The target is the chromosomal replication initiator DnaA C-terminal domain-containing protein from a Flavobacteriaceae bacterium.

Target sequence: MTNNLYLNVGYLNDKDGKAQQEMTQKKALAITKERVKLMGYNWNELKSAKRHRHLTDMRKVVCSYLYDNRWTFPQIGKLLKMDHSSAIYHRRTFNELLQTDDQIQTLWLQFKNIQ

Starting minibinder sequence: QKMSKEEAEKLLESLSLQQLAAIFRILLFMIETGESFEEAIANDPDFSKSKISKEQIDKLAEAVKSQGPKEFFRLVQQEIIKKIKEYIDSHSSQ

The predicted pose of the binder on its target:
């Protein structure tokens, strides 16, 4: 009785916790793709090897938003076709630039508020 | 080609936040590449999705030329911030 109850509760908690994380991640990705589109960016171009600053700045925005919404850096790297160390670098650089760079500040403001 | 600052501001005020975001992206590209506004648009296959008319593009190009790229960039940023503040204020008063 007790072992089956604990196993059932533990299984449900683990499954519910994993399902909640996956739902949050899915919502964050859907929001990201929609906001990127509304800002006039092409999602496939963000995944490309192009290194134009306006693309790398948007990749920084995307990395940071997804990380804040339960994505791991390896998952972000796979999504954006970069090494997870690059995703980590983008997150760190975003935090630094957000304090001083008006281009990043404007992109972030738009991303958070565009509908 | 003699668009005043006030005329440029009025033009930008008439645009939606989505249209301004597309313009801001083009301006960032111009700054990186040194291309003209018209060249940057021609090289961007996704700009047509912004629903910015040919007439609006022509006026925007005139504004970029008359104000200069740096000042026009600041005007676009200012209008983006203004529109977002207005949106936030209108929804937080609920």

All structures and binding changes here are computed predictions, not experimental observations.

With I84S, is binding to the target tightened or loosened? Greatly loosened, by the look of the prediction, so the starting design remains the incumbent. I84, in the binder's helix 6, rests against the target's L109 and N113. With serine there, the complex cannot be modelled reliably. A small polar side chain probably leaves the greasy surface of L109 poorly covered.

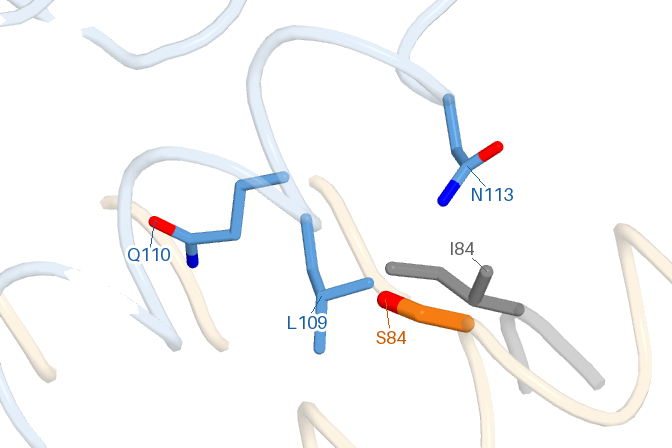
I84S beside the target's L109, Q110 and N113, with the old side chain in gray, the new one in orange and the target's residues in blue. The close-ups each come from a single predicted structure, whose polar contacts are dashed; the text counts only contacts that most of the models share.

Should the F73R design bind worse than the incumbent? No, it is predicted to bind better, and it takes over. F73, in helix 6, lies against the target's Q103, whereas arginine forms a salt bridge with the neighbouring D102. A long, positively charged side chain plausibly suits this polar, acidic spot better than an aromatic ring.

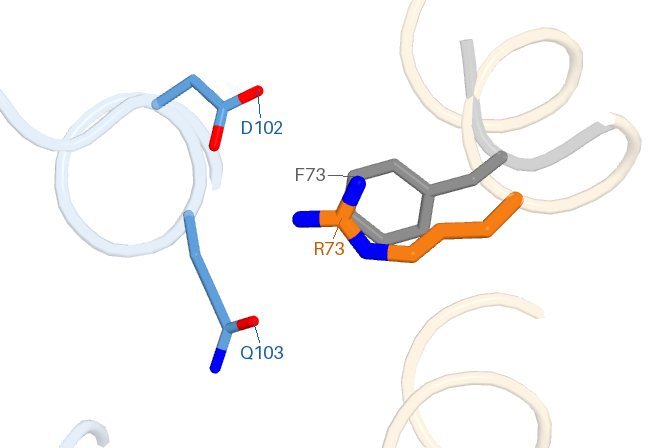
F73R with the target's D102 and Q103.

Is A22H expected to enhance or reduce affinity? It is expected to enhance it, and H22 joins R73 in the incumbent. The alanine, in helix 2, only grazes the target's M39, while histidine settles against G40 in the adjoining loop. Glycine leaves its backbone exposed, so the gain may come from a larger side chain reaching that surface.

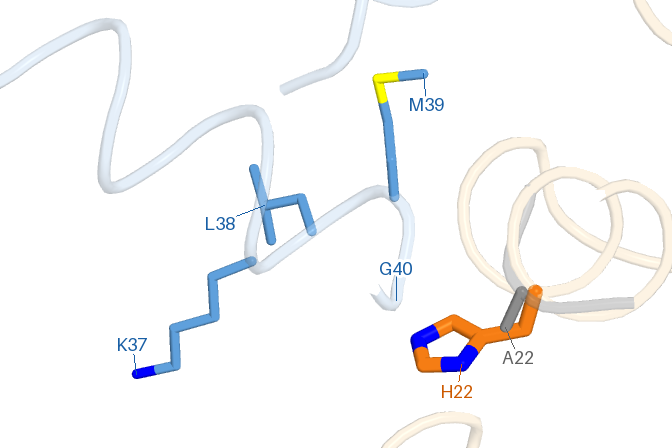
A22H beside the target's K37, L38, M39 and G40.

With Q18R/E32D/Y87Q, is binding tightened or loosened? Tightened, the prediction says, and all three edits carry forward. In helix 2, R18 keeps the glutamine's packing on the target's L38 and I114 and its hydrogen bond to the Q115 backbone. The shorter D32 gives up the target's H52 but still engages R53 and H54, adding a hydrogen bond to the H54 backbone.

In helix 6, Q87 trades the tyrosine's contacts with the target's Q115 for a hydrogen bond to the N113 backbone. The binder's R73 loses its salt bridge despite the overall gain, for which no single edit can be credited.

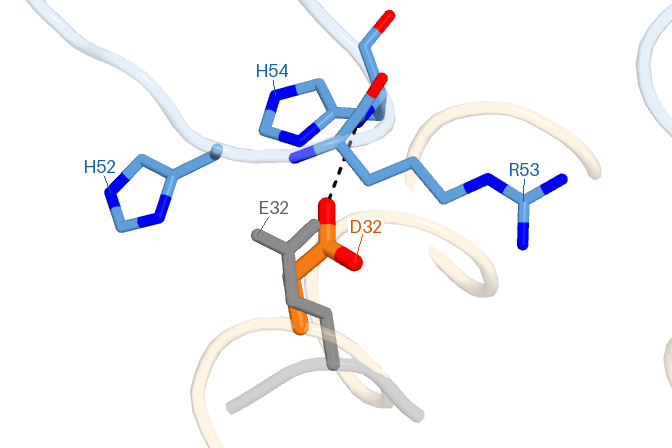
E32D with the target's H52, R53 and H54.

Should the A21N/F24L/L28I design bind worse than the incumbent? Yes, far worse in the prediction, and it is dropped. In the incumbent's helix 2, A21 meets the target's M39, F24 covers T106 and L107, and L28 lies against H54 and Q103. No dependable arrangement emerges after the edits. Asparagine may crowd the methionine, or the reshaped hydrophobic side chains may fit badly, but these effects cannot be separated.

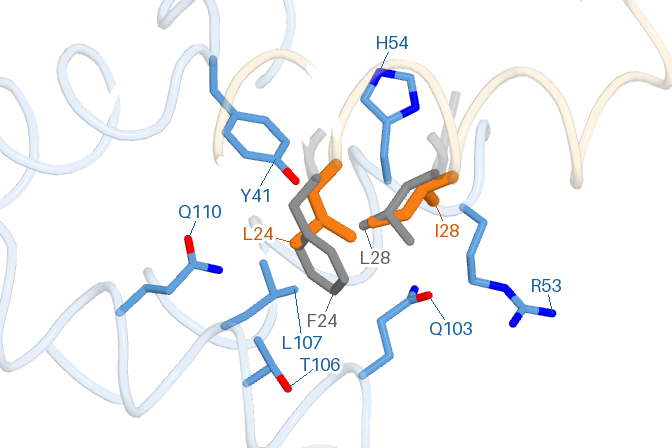
L28I and F24L near the target's H54, Q103, T106 and L107.

Is I84V expected to enhance or reduce affinity? It is expected to do neither, so I84 stays. Valine preserves the packing on the target's L109 and N113, although the binder's D32 loses a hydrogen bond to the target's H54. Set beside the serine result, this suggests that a branched hydrophobic side chain matters here more than its exact length.

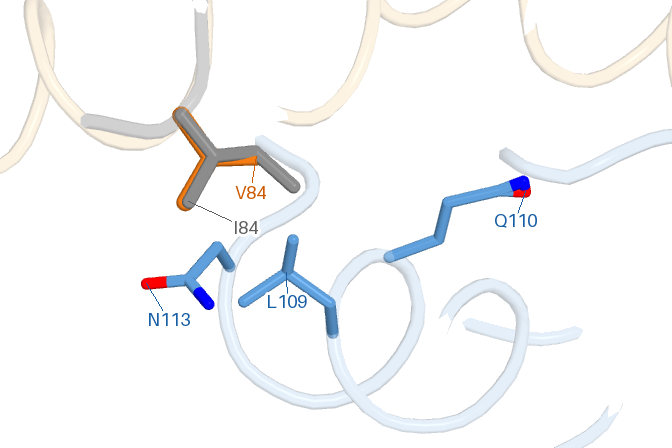
I84V with the target's L109, Q110 and N113.

With Q77K, is binding tightened or loosened? Loosened, as modelled, and the incumbent holds. Q77, in helix 6, hydrogen-bonds to the target's T106 and the backbone of D102. Lysine still leans on T106 but exchanges those bonds for a salt bridge with D102. Elsewhere, the binder's I80 slips off T106 and its Q87 meets the target's Q115. The new charge pair apparently cannot replace the fit of the neutral amide.

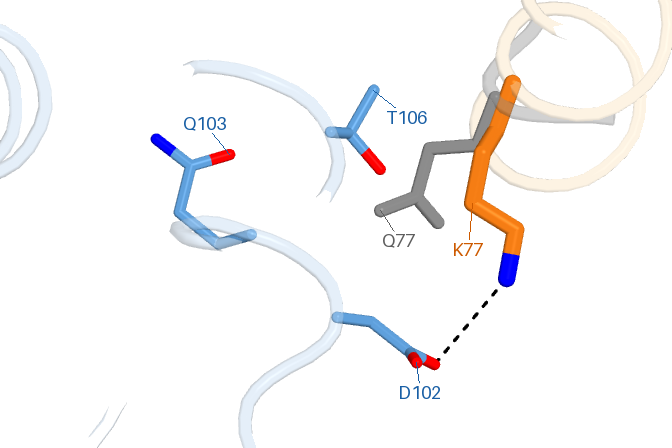
Q77K with the target's D102, Q103 and T106.

Should the L17I/Q77L/I84A design bind worse than the incumbent? Yes, it is predicted to bind much worse and is set aside. L17, in helix 2, only brushes the target's I114. Leucine at 77 cannot make the glutamine's side-chain hydrogen bonds, and alanine at 84 offers little to cover the target's L109. Either loss could contribute, but the model finds no trustworthy complex in which to check.

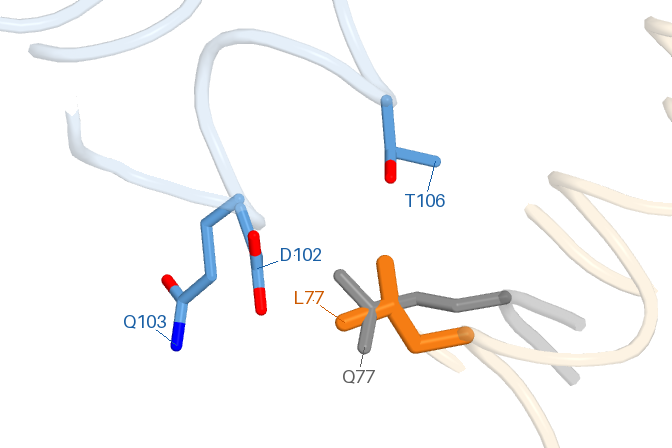
Q77L near the target's D102, Q103 and T106.

Is R18M/F24M/F29V/I84M expected to enhance or reduce affinity? It is expected to reduce it sharply, and none of the edits is kept. M18 retains the target's L38 but loses I114 and the hydrogen bond to Q115. M24 leaves the target's T106 and L107 and merely skims Q103, while the binder's I80 also parts from T106.

V29, in helix 2, meets the target's H54 as phenylalanine does, and M84 adds Q110 to its existing partners. The losses at binder positions 18 and 24 are plausible causes, though neither is isolated.

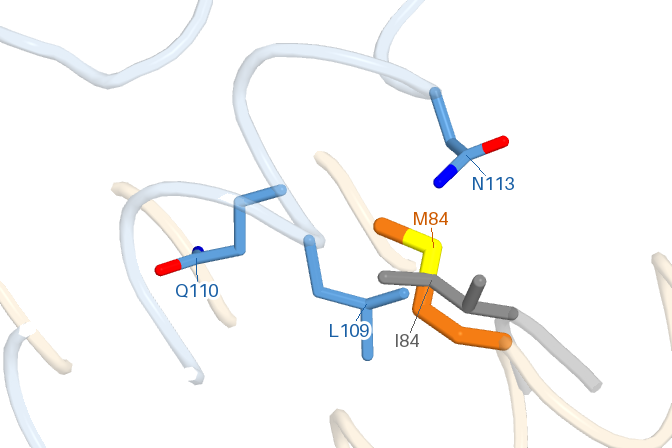
I84M with the target's L109, Q110 and N113.

With E71A, is binding tightened or loosened? Seemingly neither, according to the model, so E71 remains. This helix 6 position has no lasting contact with the target as either residue. The binder's Q77 loses its hydrogen bond to the target's D102 backbone at no evident cost, hinting that its bond to T106 matters more.

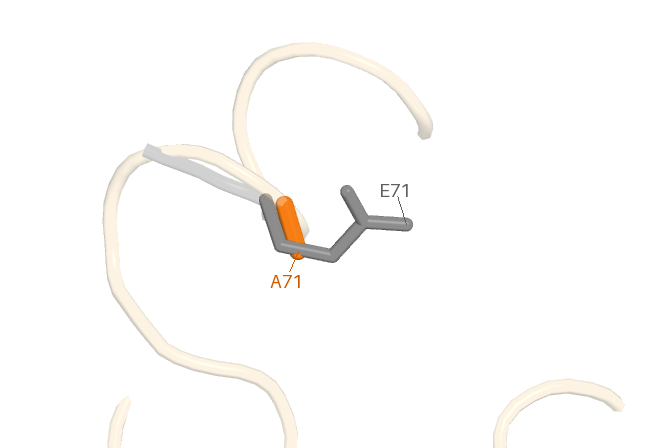
E71A, with no target residue close enough to be drawn.

Should the I80T design bind worse than the incumbent? No, about the same in the prediction, and the incumbent stands. I80, in helix 6, spans the target's T106 and Q110, while threonine keeps only Q110. The binder's F24 gains contact with the target's Q103, and its D32 and D46 lose hydrogen bonds to the target's H54 and N42, respectively. With polar neighbours, position 80 seems not to need a large hydrophobic group.

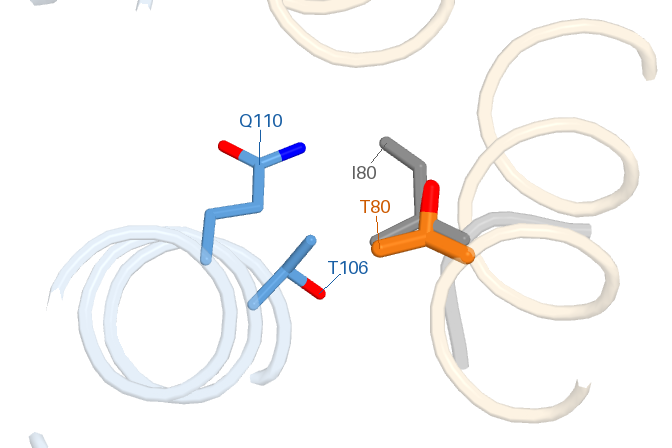
I80T with the target's T106 and Q110.

Is R18M/Q77R/I81V/I88V expected to enhance or reduce affinity? A large reduction is expected, and the design is discarded. M18 again holds the target's L38 while losing I114 and Q115. R77 keeps the hydrogen bond to the target's T106 but only presses against D102. Further along helix 6, V81 largely withdraws from the target's L109, and position 88 stays marginal to N113.

The binder's D32 and D46 also lose hydrogen bonds. R18M recurs in a design with a steep predicted decline, which makes it a suspect without proving it responsible.

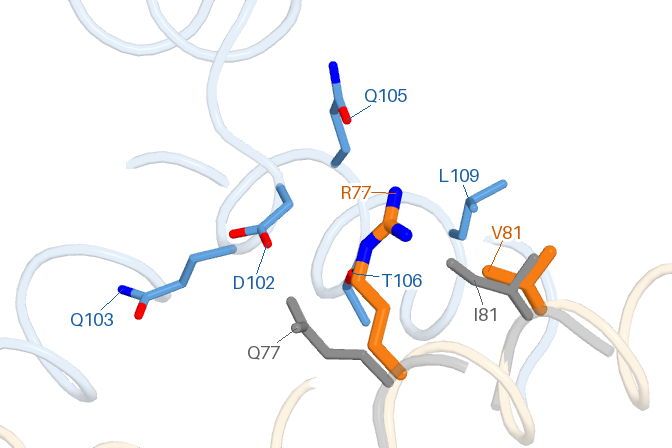
Q77R and I81V near the target's D102, T106 and L109.

With H22L, is binding tightened or loosened? Neither, as far as the prediction shows, so H22 is retained. Leucine only lightly touches the target's M39 and G40. The binder's R73 regains its salt bridge and its I84 reaches the target's Q110, while its R18, D46 and I80 each lose contact with a partner. These shifts may cancel, and histidine is apparently not the only acceptable replacement for alanine.

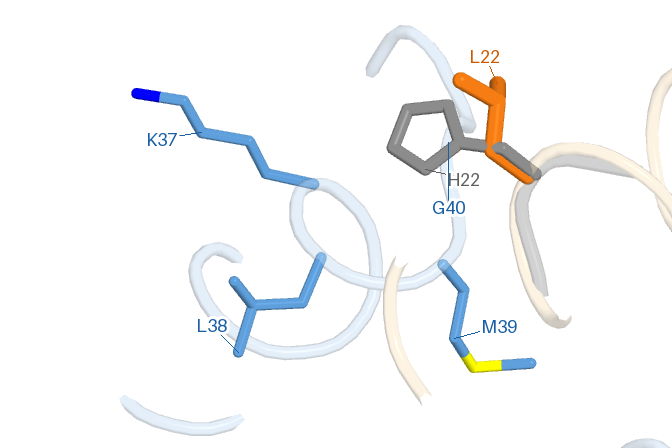
H22L beside the target's K37, L38, M39 and G40.

Should the S16T design bind worse than the incumbent? No, predicted binding is about the same, and S16 stays. Neither side chain makes sustained contact with the target from this binder loop, so the extra methyl group presumably has nothing to act on.

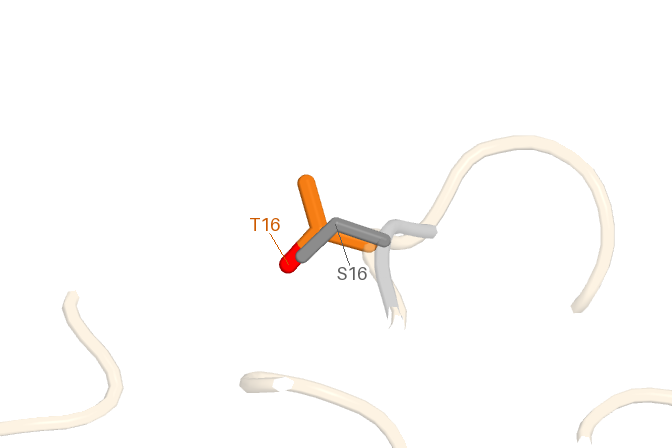
S16T, with no target residue near enough to be shown.

Is F24H/F29K/I80T/H91N expected to enhance or reduce affinity? It is expected to enhance it, and all four edits enter the incumbent. H24 keeps the target's T106 but gives up L107, K29 lies against H54 as the phenylalanine did, and T80 holds only Q110. Position 91, in helix 6, remains at the fringe of the target's Q115.

The binder's R73 recovers its salt bridge with the target's D102 and packs against Q103 instead of hydrogen-bonding to it. The binder's D46 and Q77 lose their bonds to the target's N42 and D102 backbone, respectively. More polar side chains may suit this largely polar surface, but the contacts do not clearly explain the gain, and I80T alone was neutral.

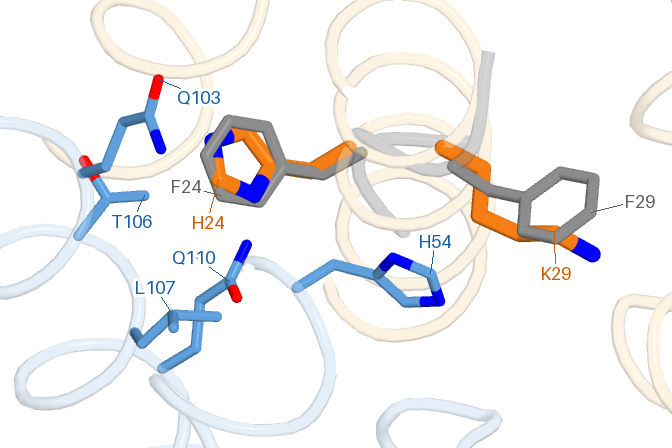
F24H and F29K near the target's H54, Q103, T106 and L107.

With R18W/L20R/R73Y/T80F, is binding tightened or loosened? Severely loosened in the prediction, leaving the incumbent in place. The edits remove the arginines that engage the target's Q115 backbone and D102. They also put a charge at binder position 20, which skims the target's Q110 from helix 2, and a bulky ring at 80, which rests on it. No convincing complex results, so crowding and lost polar contacts are only possible explanations.

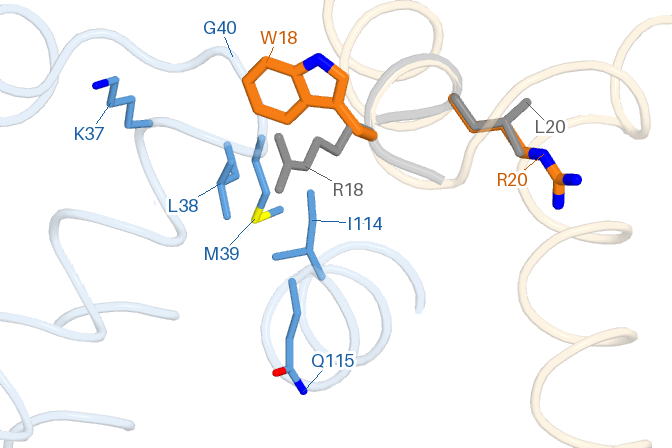
R18W and L20R near the target's L38, M39, I114 and Q115.

Should the I88K design bind worse than the incumbent? No, it is expected to bind about equally well, and I88 is kept. Both side chains only brush the target's N113, which probably explains the tolerance for a charge. The binder's T80 loses contact with the target's Q110 without a noticeable penalty.

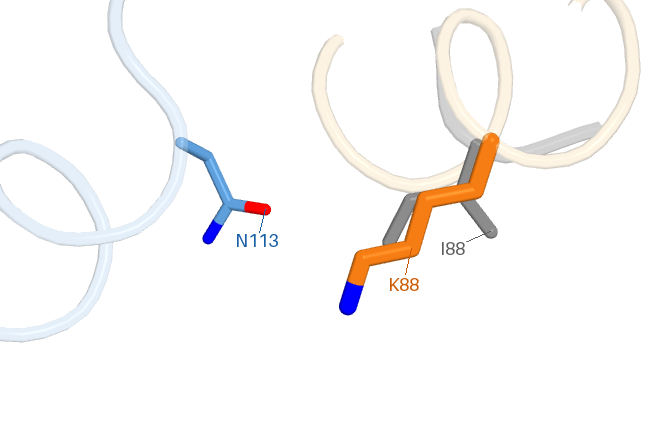
I88K beside the target's N113.

The best design overall carries Q18R/A22H/F24H/F29K/E32D/F73R/I80T/Y87Q/H91N. It is predicted to bind far better than the starting design, with a confidently modelled interface.

Final sequence: QKMSKEEAEKLLESLSLRQLAHIHRILLKMIDTGESFEEAIANDPDFSKSKISKEQIDKLAEAVKSQGPKEFRRLVQQETIKKIKEQIDSNSSQ

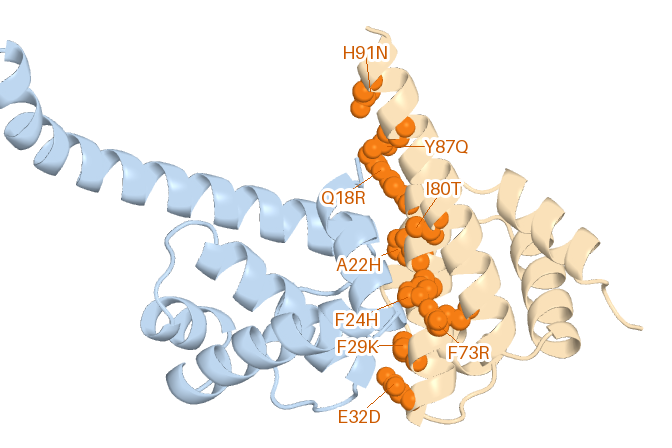
The whole final complex, with the target pale blue, the binder pale orange and the side chains that differ from the start as orange spheres.

The predictions favor a binder that presents helices 2 and 6 to this target. On helix 6, they favor a branched hydrophobic residue, isoleucine or valine, at 84 against the target's L109 and N113. They also favor glutamine at 77 to hydrogen-bond with the target's T106, and arginine at 73 near D102. Threonine suffices at 80, and glutamine at 87 can reach the target's N113 backbone.

On helix 2, the favored design has arginine at 18 across the target's L38, I114 and Q115, and something larger than alanine at 22 near G40. The binder's H24, K29 and D32 meet the target's T106, H54 and R53, respectively, though their support comes only from combined edits. The binder's A21 and L28 supply hydrophobic packing, and its R25, never varied, hydrogen-bonds to the target's G40 backbone.

The predictions argue most directly against serine at binder position 84 and lysine at 77, even though that lysine makes a salt bridge. Combined edits also counsel caution about replacing R18 or reshaping positions 21, 24 and 28 together. The substitutions tried alone at 16, 71 and 88, which have little or no contact with the target, offer no predicted gain.